# An antibody Fv against a DUF2508 family protein

The binder covers a helical surface on a DUF2508 family protein from Anaerotruncus colihominis, where aromatic and aliphatic side chains lie among charged and amide groups.

Target sequence: MFKSRQKGKEHMNISTLECIHKLLKDKTEEINKKEREAQKLLYELQESDTADESLIKKQETIANAYEKYYIKLVRALNDFVDQDW

Starting heavy and light variable domains: VH: DVQLKQSGSSLVQPSQSLSVTCTVSGFSLTSHHIHWVRQSPGKGLEWLGVIWRTGETDYNAAFISRLSITKDNSKSQVFFKMNSLQARDTAIYYCARSGYGYSGRSGMDYWGQGTSVTVSS VL: DIQVTQTPSSLSASLGGKVTITCKTSQDVDIFLAWYQHKPGKGPRLLIHYTRNLEPGIPSRFSGSGSGRDYSFSISNLEPEDIATYYCLQGGSGPTFGGGTKLEIK

Predicted structure:
Amino acid sequence: MFKSRQKGKEHMNISTLECIHKLLKDKTEEINKKEREAQKLLYELQESDTADESLIKKQETIANAYEKYYIKLVRALNDFVDQDW
Amino acid sequence: DVQLKQSGSSLVQPSQSLSVTCTVSGFSLTSHHIHWVRQSPGKGLEWLGVIWRTGETDYNAAFISRLSITKDNSKSQVFFKMNSLQARDTAIYYCARSGYGYSGRSGMDYWGQGTSVTVSS
Amino acid sequence: DIQVTQTPSSLSASLGGKVTITCKTSQDVDIFLAWYQHKPGKGPRLLIHYTRNLEPGIPSRFSGSGSGRDYSFSISNLEPEDIATYYCLQGGSGPTFGGGTKLEIK
């Protein structure tokens, strides 16, 4: 759903913009899923009688990292869609 | 498996206190924040406050003088108390979960069933 | 406090149509804008987190967009089960709901 806004200037191919958009959207969805899976594993470790605090802390770090980079991808996707191409 | 179960409906006399217990399962209170929200006929949804996974609290300024949120992580329970209720406080009160870190800033993904509170004269 | 102005307060639309609801915030809330559906007798249902990201199980006919201080939510191919009140929630400093939009289908 992208349009070139400036005639007489070099512009990106519309199908290229659609491809980049799809790649960003697909990666954002992938990382969201991985974050949800990491948080589920964190809960399972916290409920386990056998997991030590070091393992729980490591998994918490992993879940936080996925959330942090998911937010960055969402910002990038929003910036791409909102850019005047 | 994520559930938030709230204590039942209350009829409260004016100036008395409301207490609601939210019992959670399928996640830890040390990993997620718990928000309280009410729905009244005149105002729709209204955010009341949060207890963060750390145990710290933040309250809507309009309620801070009469609202207290506490929790017991080991019992998976969150306790909501609001004092000095008046007729305008008649509403359905909800507890709701949000994630930790940034995810707690944009949405509450699981909600309790609601506690209907009527304040009669 | 971040104030949220949600418009319109009510809508009437036809089955199969499209509606758009807007929320304007008094300050930049970045991506931290969520959309909820609320039906009588039920708790609110989160539809969209972080401006545009659908929750699991939410159909793609729901969509969100926006940035900064201006956010939009749309429902296409309206169905009878979409009759509800819709709210935005800003997740910046101190969460604030919009005033709600009651959707009716004629």
């Amino acid at each position: 759903m992208f349009k070139s806004r400036q005639k007489g200037k070099e512009h990106m191919n519309i199908s290229t913009l659609e491809c980049i958009h799809k790649l960003l959207k697909d990666k954002t969805e992938e990382i969201n899923k991985k974050e949800r899976e990491a948080q589920k594993l964190l809960y399972e470790l916290q409920e386990s009688d056998t997991a030590d605090e070091s393992l729980i802390k490591k998994q918490e770090t992993i879940a936080n990292a996925y959330e942090k980079y998911y937010i960055k991808l969402v910002r990038a996707l929003n910036d791409f869609v909102d850019q005047d191409w | 498996d994520v559930q938030l179960k709230q204590s039942g409906s209350s009829l409260v006399q004016p100036s008395q206190s409301l207490s609601v217990t939210c019992t959670v399962s399928g996640f830890s209170l040390t990993s997620h924040h718990i928000h309280w929200v009410r729905q009244s006929p005149g105002k729709g949804l209204e955010w009341l406050g949060v207890i963060w996974r750390t145990g710290e609290t933040d309250y809507n300024a309009a309620f801070i003088s009469r609202l207290s949120i506490t929790k017991d992580n080991s019992k998976s329970q969150v306790f909501f108390k609001m004092n000095s209720l008046q007729a305008r406080d008649t509403a359905i009160y909800y507890c709701a979960r949000s994630g930790y870190g940034y995810s707690g800033r944009s949405g509450m993904d699981y909600w309790g069933q609601g506690t209907s509170v009527t304040v009669s004269s | 406090d971040i104030q949220v102005t949600q418009t319109p307060s009510s809508l009437s639309a036809s089955l199969g149509g499209k509606v758009t609801i807007t929320c304007k915030t008094s300050q930049d809330v970045d991506i931290f804008l969520a959309w909820y559906q609320h039906k009588p007798g039920k708790g609110p249902r989160l539809l969209i987190h972080y401006t545009r990201n659908l929750e699991p199980g939410i159909p793609s006919r729901f969509s969100g967009s926006g940035s900064g201080r201006d956010y939009s939510f749309s429902i296409s191919n309206l169905e009878p089960e979409d009759i509800a009140t819709y709210y935005c929630l800003q997740g910046g400093s101190g969460p604030t709901f919009g005033g709600g939009t009651k959707l009716e289908i004629k």

All structures and outcomes here are predicted, and none is measured. Residues are numbered sequentially along each chain, not by an antibody convention. Each round modifies the baseline, the best design so far.

## Round 1: light Arg52Leu

Light Arg52, in CDR-L2, rests against target Leu77 and hydrogen-bonds to target Asn78. Replacing it with leucine pushes predicted binding upward, and the variant becomes the baseline.

Leucine packs against both residues, while the backbone of light Gly66 now hydrogen-bonds to target Asn78. Heavy Tyr102 loses contact with target Ile71. A compact nonpolar side chain probably suits the neighbouring target leucine better than a long, charged one.

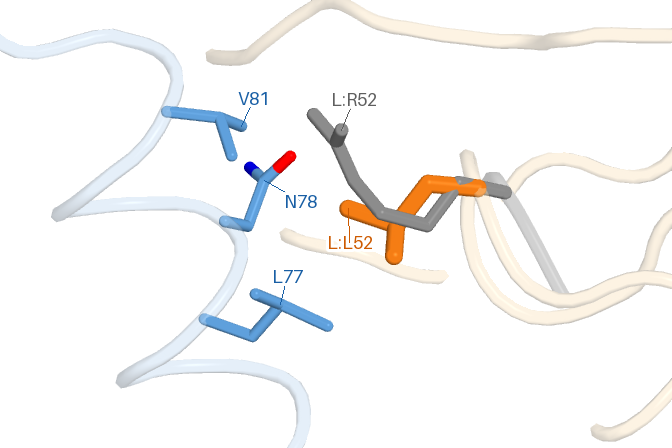
Light Arg52Leu is shown with the old side chain gray, the new one orange, and target Leu77, Asn78 and Val81 blue. Only one of the repeated predictions is pictured each time, with dashes for its possible hydrogen bonds; the text counts only contacts that most of the models share.

## Round 2: heavy Gly101Pro

Heavy Gly101, in CDR-H3, only grazes target Glu67 and is changed to proline. The predicted outcome for binding is a steep decline, so the baseline stands.

The variant cannot be placed reliably on the target. Proline restricts the backbone, which the loop may tolerate poorly in this sequence context.

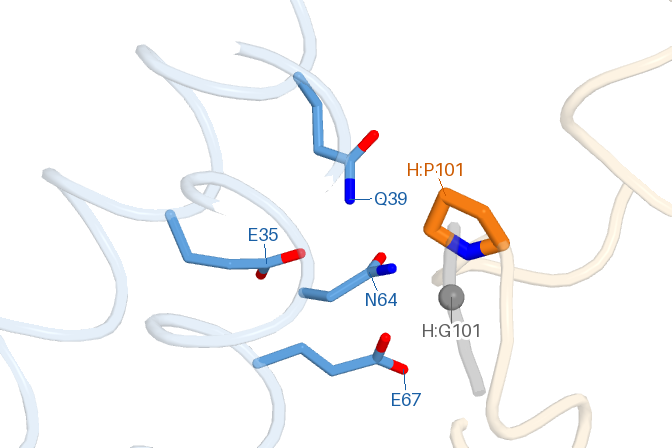
Heavy Gly101Pro appears with target Glu35, Gln39, Asn64 and Glu67.

## Round 3: heavy Gly26Asp and Thr30Val, light Ile31Met

Heavy Gly26 and Thr30 brush target Tyr43 and Gln46 respectively, while light Ile31 packs against target Ile71, Val74 and Arg75. Under these replacements, the interface is expected to become much weaker, and none is kept.

No dependable binding arrangement emerges. Flexible methionine may fit less snugly than branched isoleucine, but the CDR-H1 changes could equally be responsible.

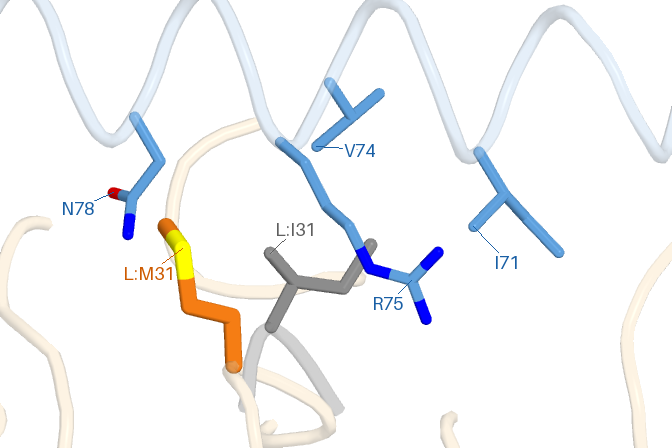
Light Ile31Met is overlaid on the baseline pose beside target Ile71, Val74 and Arg75.

## Round 4: heavy Ser28Tyr, light Phe32Ser, Tyr50Met and Pro56Gly

Heavy Ser28 touches target Tyr43. Light Phe32 meets target Ile71, light Tyr50 covers target Tyr70, Ile71 and Val74, and light Pro56 lies against target Arg36. Swapped into the baseline, the replacements severely impair modelled binding and are dropped.

The new contacts are uncertain. Removing two aromatic rings from the same hydrophobic patch is a plausible cause.

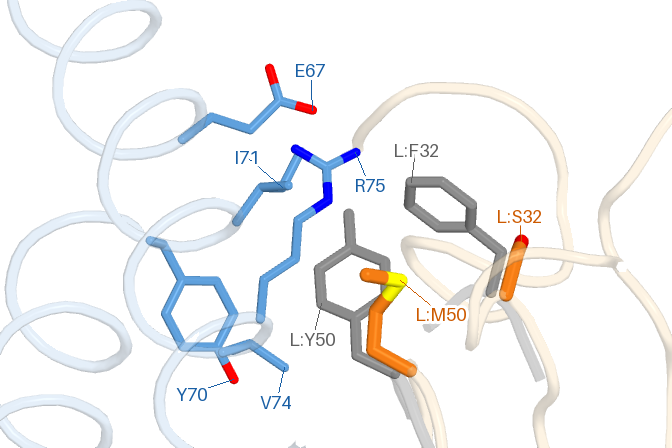
Light Tyr50Met and Phe32Ser are overlaid on the baseline pose near target Tyr70, Ile71 and Val74.

## Round 5: heavy Tyr100Phe and Ser103Asn, light Asp30Ser

Heavy Tyr100 leans on target Gln39, heavy Ser103 hydrogen-bonds to target Glu67, and light Asp30 forms a salt bridge with target Arg75. Given these replacements, the variant is expected to fall far short of the baseline in binding, and it is discarded.

Its position on the target is unresolved. Removing the charge pair and disturbing the serine's hydrogen bonds could both contribute.

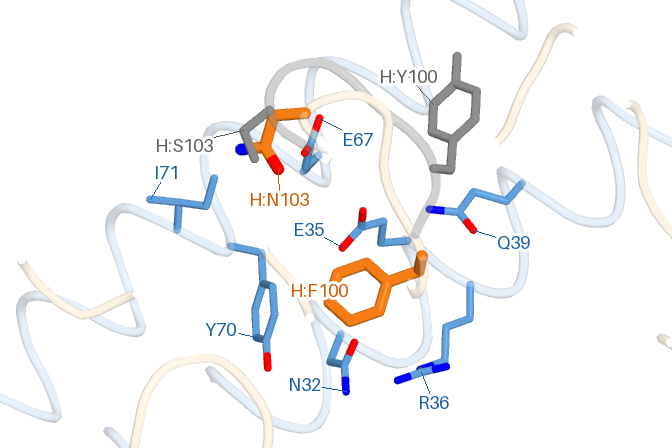
Heavy Tyr100Phe and Ser103Asn are superimposed on the baseline pose with target Gln39, Glu67 and Tyr70.

## Round 6: heavy Gly101Asn, light Leu52Phe and Asn53Tyr

Heavy Gly101 skims target Glu67, light Leu52 packs against target Leu77 and Asn78, and light Asn53 scarcely reaches target Thr28, Tyr70 and Val74. Enlarging all three registers as a large regression in predicted binding, and the baseline holds.

Heavy Asn101 hydrogen-bonds to target Glu35 and Glu67, light Phe52 extends to target Val74, and light Tyr53 packs where asparagine made only slight contact. These gains do not explain the decline: a fuller interface need not be a better one.

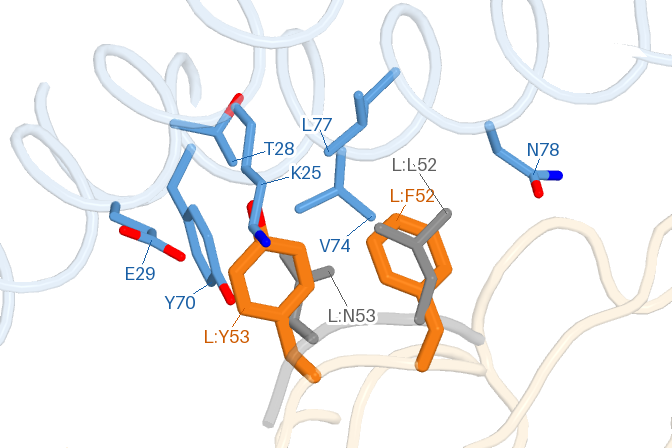
Light Asn53Tyr and Leu52Phe appear with target Thr28, Tyr70, Val74, Leu77 and Asn78.

## Round 7: heavy Ser28Gly, Ser31Tyr and Tyr100Asp, light Tyr50Arg

Heavy Ser28 and Tyr100 touch target Tyr43 and Gln39 respectively, heavy Ser31 hydrogen-bonds to target Gln46, and light Tyr50 covers the hydrophobic patch. Together, the replacements push predicted binding sharply downward and are set aside.

The complex has no trustworthy geometry. Placing arginine's charge against nonpolar side chains may be costly, though this round cannot isolate that effect.

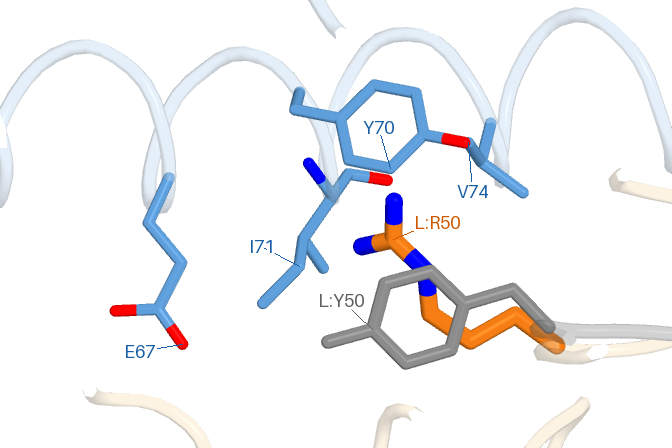
Light Tyr50Arg is laid onto the baseline pose beside target Tyr70, Ile71 and Val74.

## Round 8: heavy Gly101Ser, light Asp30Glu and Leu52Asn

Changes are made at heavy Gly101, next to target Glu67; light Asp30, paired with target Arg75; and light Leu52, against target Leu77 and Asn78. The computed outcome for binding is a large decline, leaving the baseline in place.

Contacts cannot be assigned with confidence. Asparagine may give up useful nonpolar packing, and glutamate, although still negative, could misalign the salt bridge.

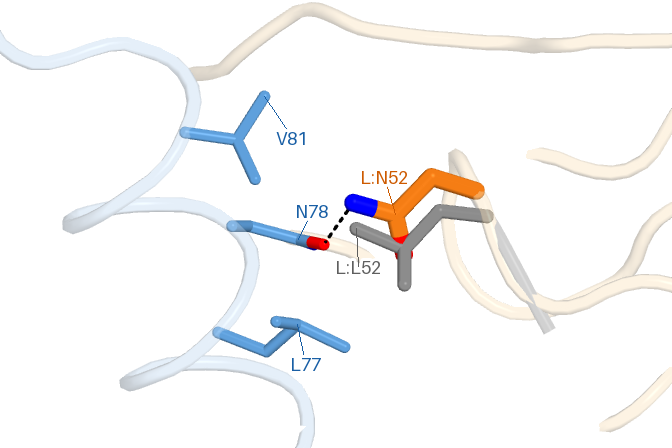
Light Leu52Asn appears with target Leu77, Asn78 and Val81.

## Round 9: heavy Ser103Leu

Heavy Ser103 hydrogen-bonds to target Glu67 through both backbone and side chain. With leucine there, the interface is predicted to become far weaker, so serine stays.

No reliable pose results, but this replacement acts alone. Leucine lacks the hydroxyl and probably crowds the target's carboxylate with nonpolar bulk.

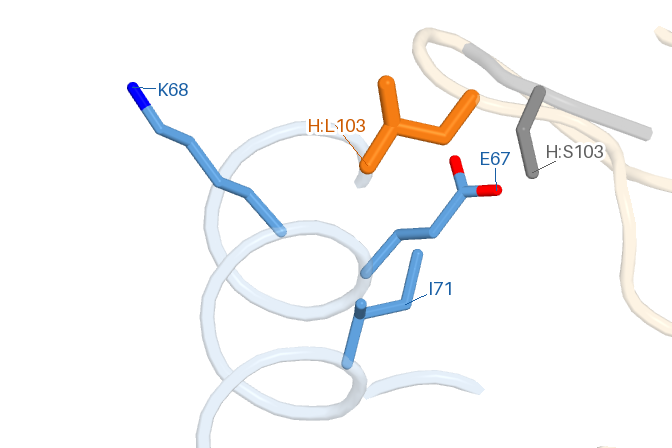
Heavy Ser103Leu appears with target Glu67, Lys68 and Ile71.

## Round 10: light Tyr50Arg

Light Tyr50, in CDR-L2, spans target Tyr70, Ile71 and Val74. Swapped into the baseline alone, arginine greatly impairs predicted binding and is rejected.

The binder finds no convincing placement. A flexible, charged side chain likely substitutes poorly for a broad ring on this patch, which could suffice to explain round 7.

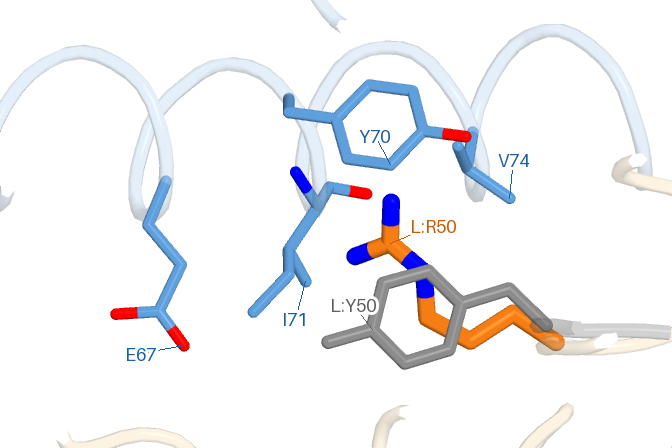
Light Tyr50Arg is overlaid on the baseline pose with target Glu67, Tyr70, Ile71 and Val74.

## Round 11: heavy Ser31Thr and Gly101Pro, light Asn53Met

Heavy Ser31 hydrogen-bonds to target Gln46, heavy Gly101 grazes target Glu67, and light Asn53 sits loosely by target Thr28, Tyr70 and Val74. Given these replacements, the variant is expected to far surpass the baseline in binding, and all three carry forward.

Heavy Thr31 packs against target Leu42, heavy Pro101 against target Gln39, and light Met53 against target Thr28 and Val74. Heavy Tyr100 also gains packing with target Glu67 and Tyr70. Since proline alone fares badly, its effect evidently depends on its companions. Methionine's nonpolar reach may stabilize an arrangement that accommodates the stiffer loop.

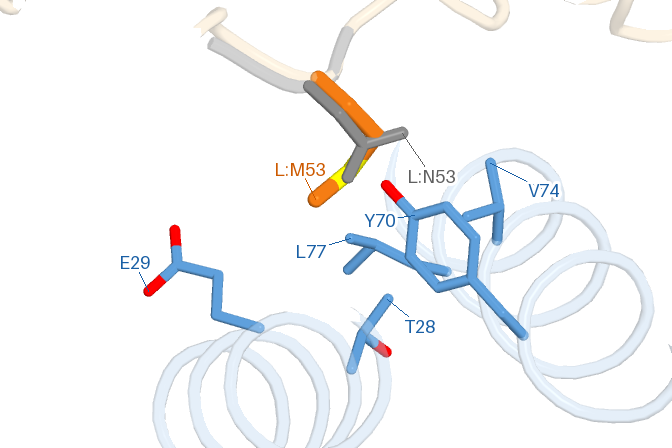
Light Asn53Met appears with target Thr28, Tyr70 and Val74.

## Round 12: heavy Phe27Tyr, light His49Val and Tyr50Arg

Heavy Phe27 brushes target Tyr43. Light His49, a framework residue, packs against and hydrogen-bonds to target Tyr70, which light Tyr50 also covers. The replacements mark a large regression in computed binding and are not retained.

The pose is uncertain. Light Tyr50Arg is the likeliest cause, given round 10, although valine also cannot supply histidine's hydrogen bond.

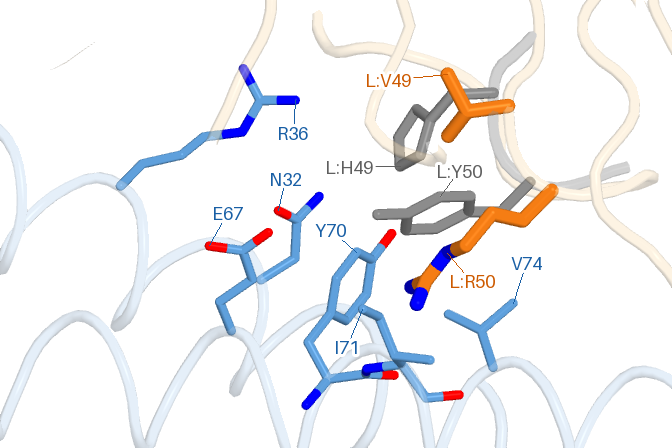
Light Tyr50Arg and His49Val are superimposed on the baseline pose near target Tyr70, Ile71 and Val74.

## Round 13: heavy Tyr102Asn, light Leu52Ile, Met53Ala and Glu55Gln

Heavy Tyr102 lies along target Glu60, Asn64 and Glu67. Light Leu52 meets target Leu77 and Asn78, light Met53 meets target Thr28 and Val74, and light Glu55 pairs with target Arg36. The replacements push predicted binding downward, and the baseline remains.

Light Ile52 keeps its packing and adds target Val74, but heavy Asn102 and light Ala53 hardly reach the target. The light Glu55 salt bridge disappears, as does one between heavy Arg53 and target Glu60. These accumulated losses probably explain the decline.

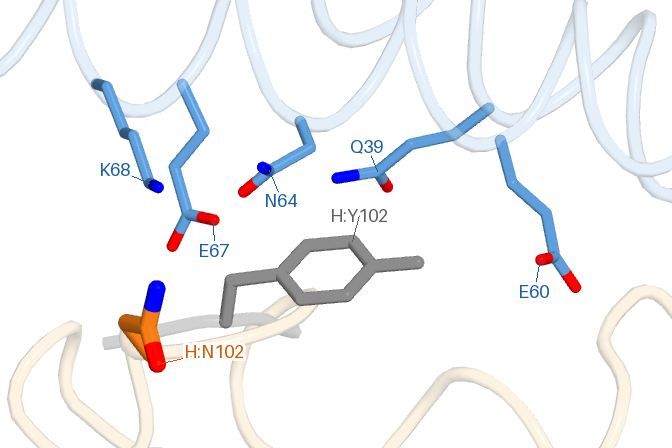
Heavy Tyr102Asn appears with target Glu60, Asn64 and Glu67.

## Round 14: heavy Gly26Pro and Tyr100Ile, light Asp30Tyr and Phe32Gly

Heavy Tyr100 now hydrogen-bonds to target Asn32 and Arg36 and packs against target Glu35, Glu67 and Tyr70. Light Asp30 pairs with target Arg75, while heavy Gly26 and light Phe32 make only glancing contacts. With all four changed, the predicted outcome for binding is a steep decline, and nothing is kept.

No credible complex emerges. The missing charge or a branched side chain in CDR-H3 could contribute, but the causes cannot be separated.

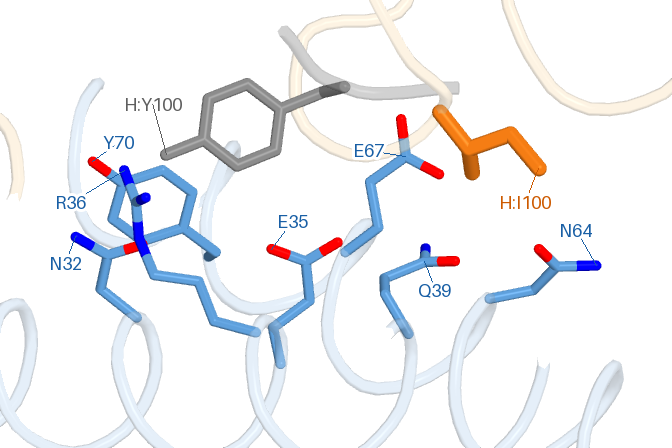
Heavy Tyr100Ile is laid onto the baseline pose among target Asn32, Arg36, Glu67 and Tyr70.

## Round 15: heavy Gly26Asp and Tyr102Asp, light Pro56Val

Heavy Gly26 skims target Tyr43, heavy Tyr102 lies along target Glu60, Asn64 and Glu67, and light Pro56 rests on target Arg36. Under these replacements, the modelled interface becomes neither clearly stronger nor weaker, so the baseline stays.

Heavy Asp26 and light Val56 make only slight contact. Heavy Asp102 keeps the backbone hydrogen bond to target Glu67 and adds a hydrogen bond to target Asn64, perhaps offsetting lost packing and repulsion from that glutamate.

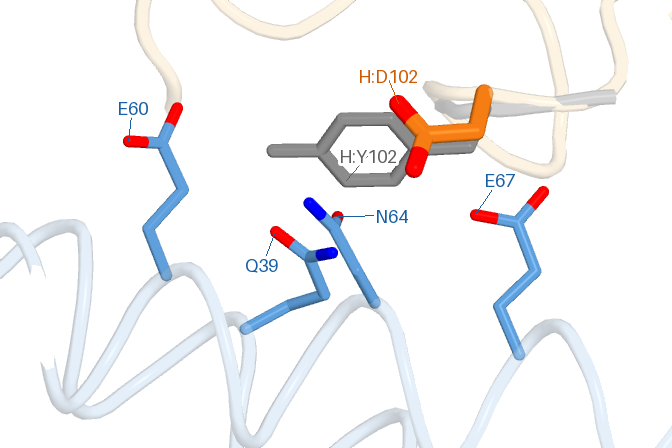
Heavy Tyr102Asp appears with target Glu60, Asn64 and Glu67.

## Round 16: heavy Thr31Ser, Arg53Lys and Tyr100Gly, light Ser93Gly

Heavy Thr31 touches target Leu42, heavy Arg53 pairs with target Glu60, and heavy Tyr100 contacts target Asn32, Glu35, Arg36, Glu67 and Tyr70. Light Ser93 has no consistent target partner. Swapped into the baseline, the replacements boost predicted binding and are kept.

Heavy Ser31 regains its hydrogen bond to target Gln46. Heavy Lys53 and Gly100 scarcely touch the target, light Gly93 stays unengaged, and light Glu55 and Pro56 lose target Arg36. The contacts do not explain the gain, though glycine might relieve strain beside heavy Pro101.

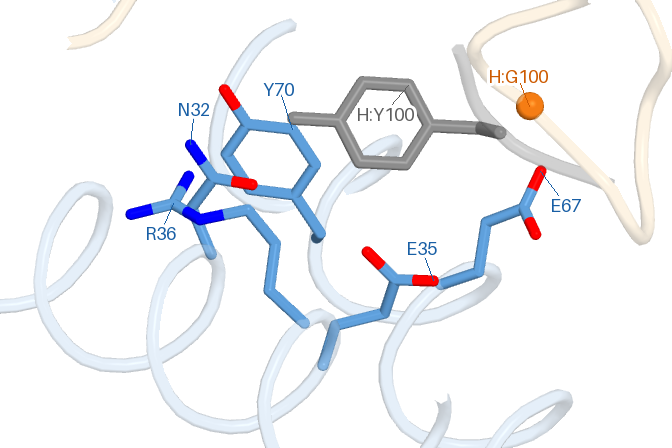
Heavy Tyr100Gly appears with target Asn32, Glu35, Arg36, Glu67 and Tyr70.

## What the target wants from a binder

The round 16 design is the best overall, with predicted binding far better than the start and a confidently modelled interface. It carries heavy Arg53Lys, Tyr100Gly and Gly101Pro, and light Arg52Leu, Asn53Met and Ser93Gly.

Final sequence: VH: DVQLKQSGSSLVQPSQSLSVTCTVSGFSLTSHHIHWVRQSPGKGLEWLGVIWKTGETDYNAAFISRLSITKDNSKSQVFFKMNSLQARDTAIYYCARSGGPYSGRSGMDYWGQGTSVTVSS VL: DIQVTQTPSSLSASLGGKVTITCKTSQDVDIFLAWYQHKPGKGPRLLIHYTLMLEPGIPSRFSGSGSGRDYSFSISNLEPEDIATYYCLQGGGGPTFGGGTKLEIK

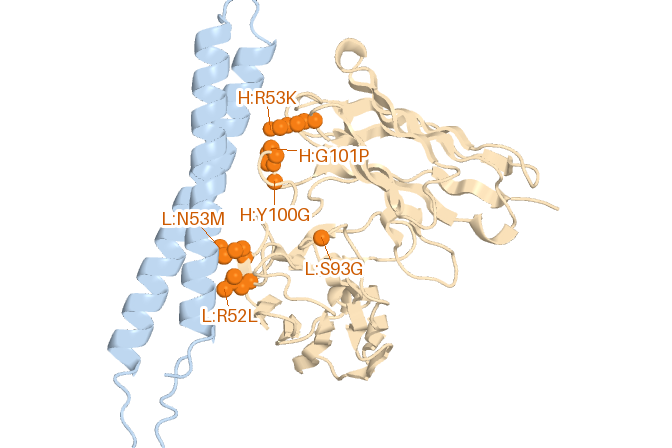
The final complex shows the target in pale blue, the binder in pale orange, and side chains that differ from the start as orange spheres.

The predictions favor nonpolar cover over target Tyr70, Ile71, Val74 and Leu77. The clearest evidence supports aromatic light Tyr50 and aliphatic light Leu52, each preferred to arginine. Light Ile31, Phe32, His49 and Met53 complete this cover, and light Asp30 pairs with target Arg75, though none is tested alone.

At target Glu67, the predictions favor small, hydrogen-bonding heavy Ser103, supported by the backbone of heavy residue 102, whose side chain appears more negotiable. Heavy Gly100 and Pro101 belong to successful combinations and should not be assumed to help separately.

The changes to avoid are positive charge on the hydrophobic patch, nonpolar bulk at heavy position 103, and enlarging side chains merely to add contacts.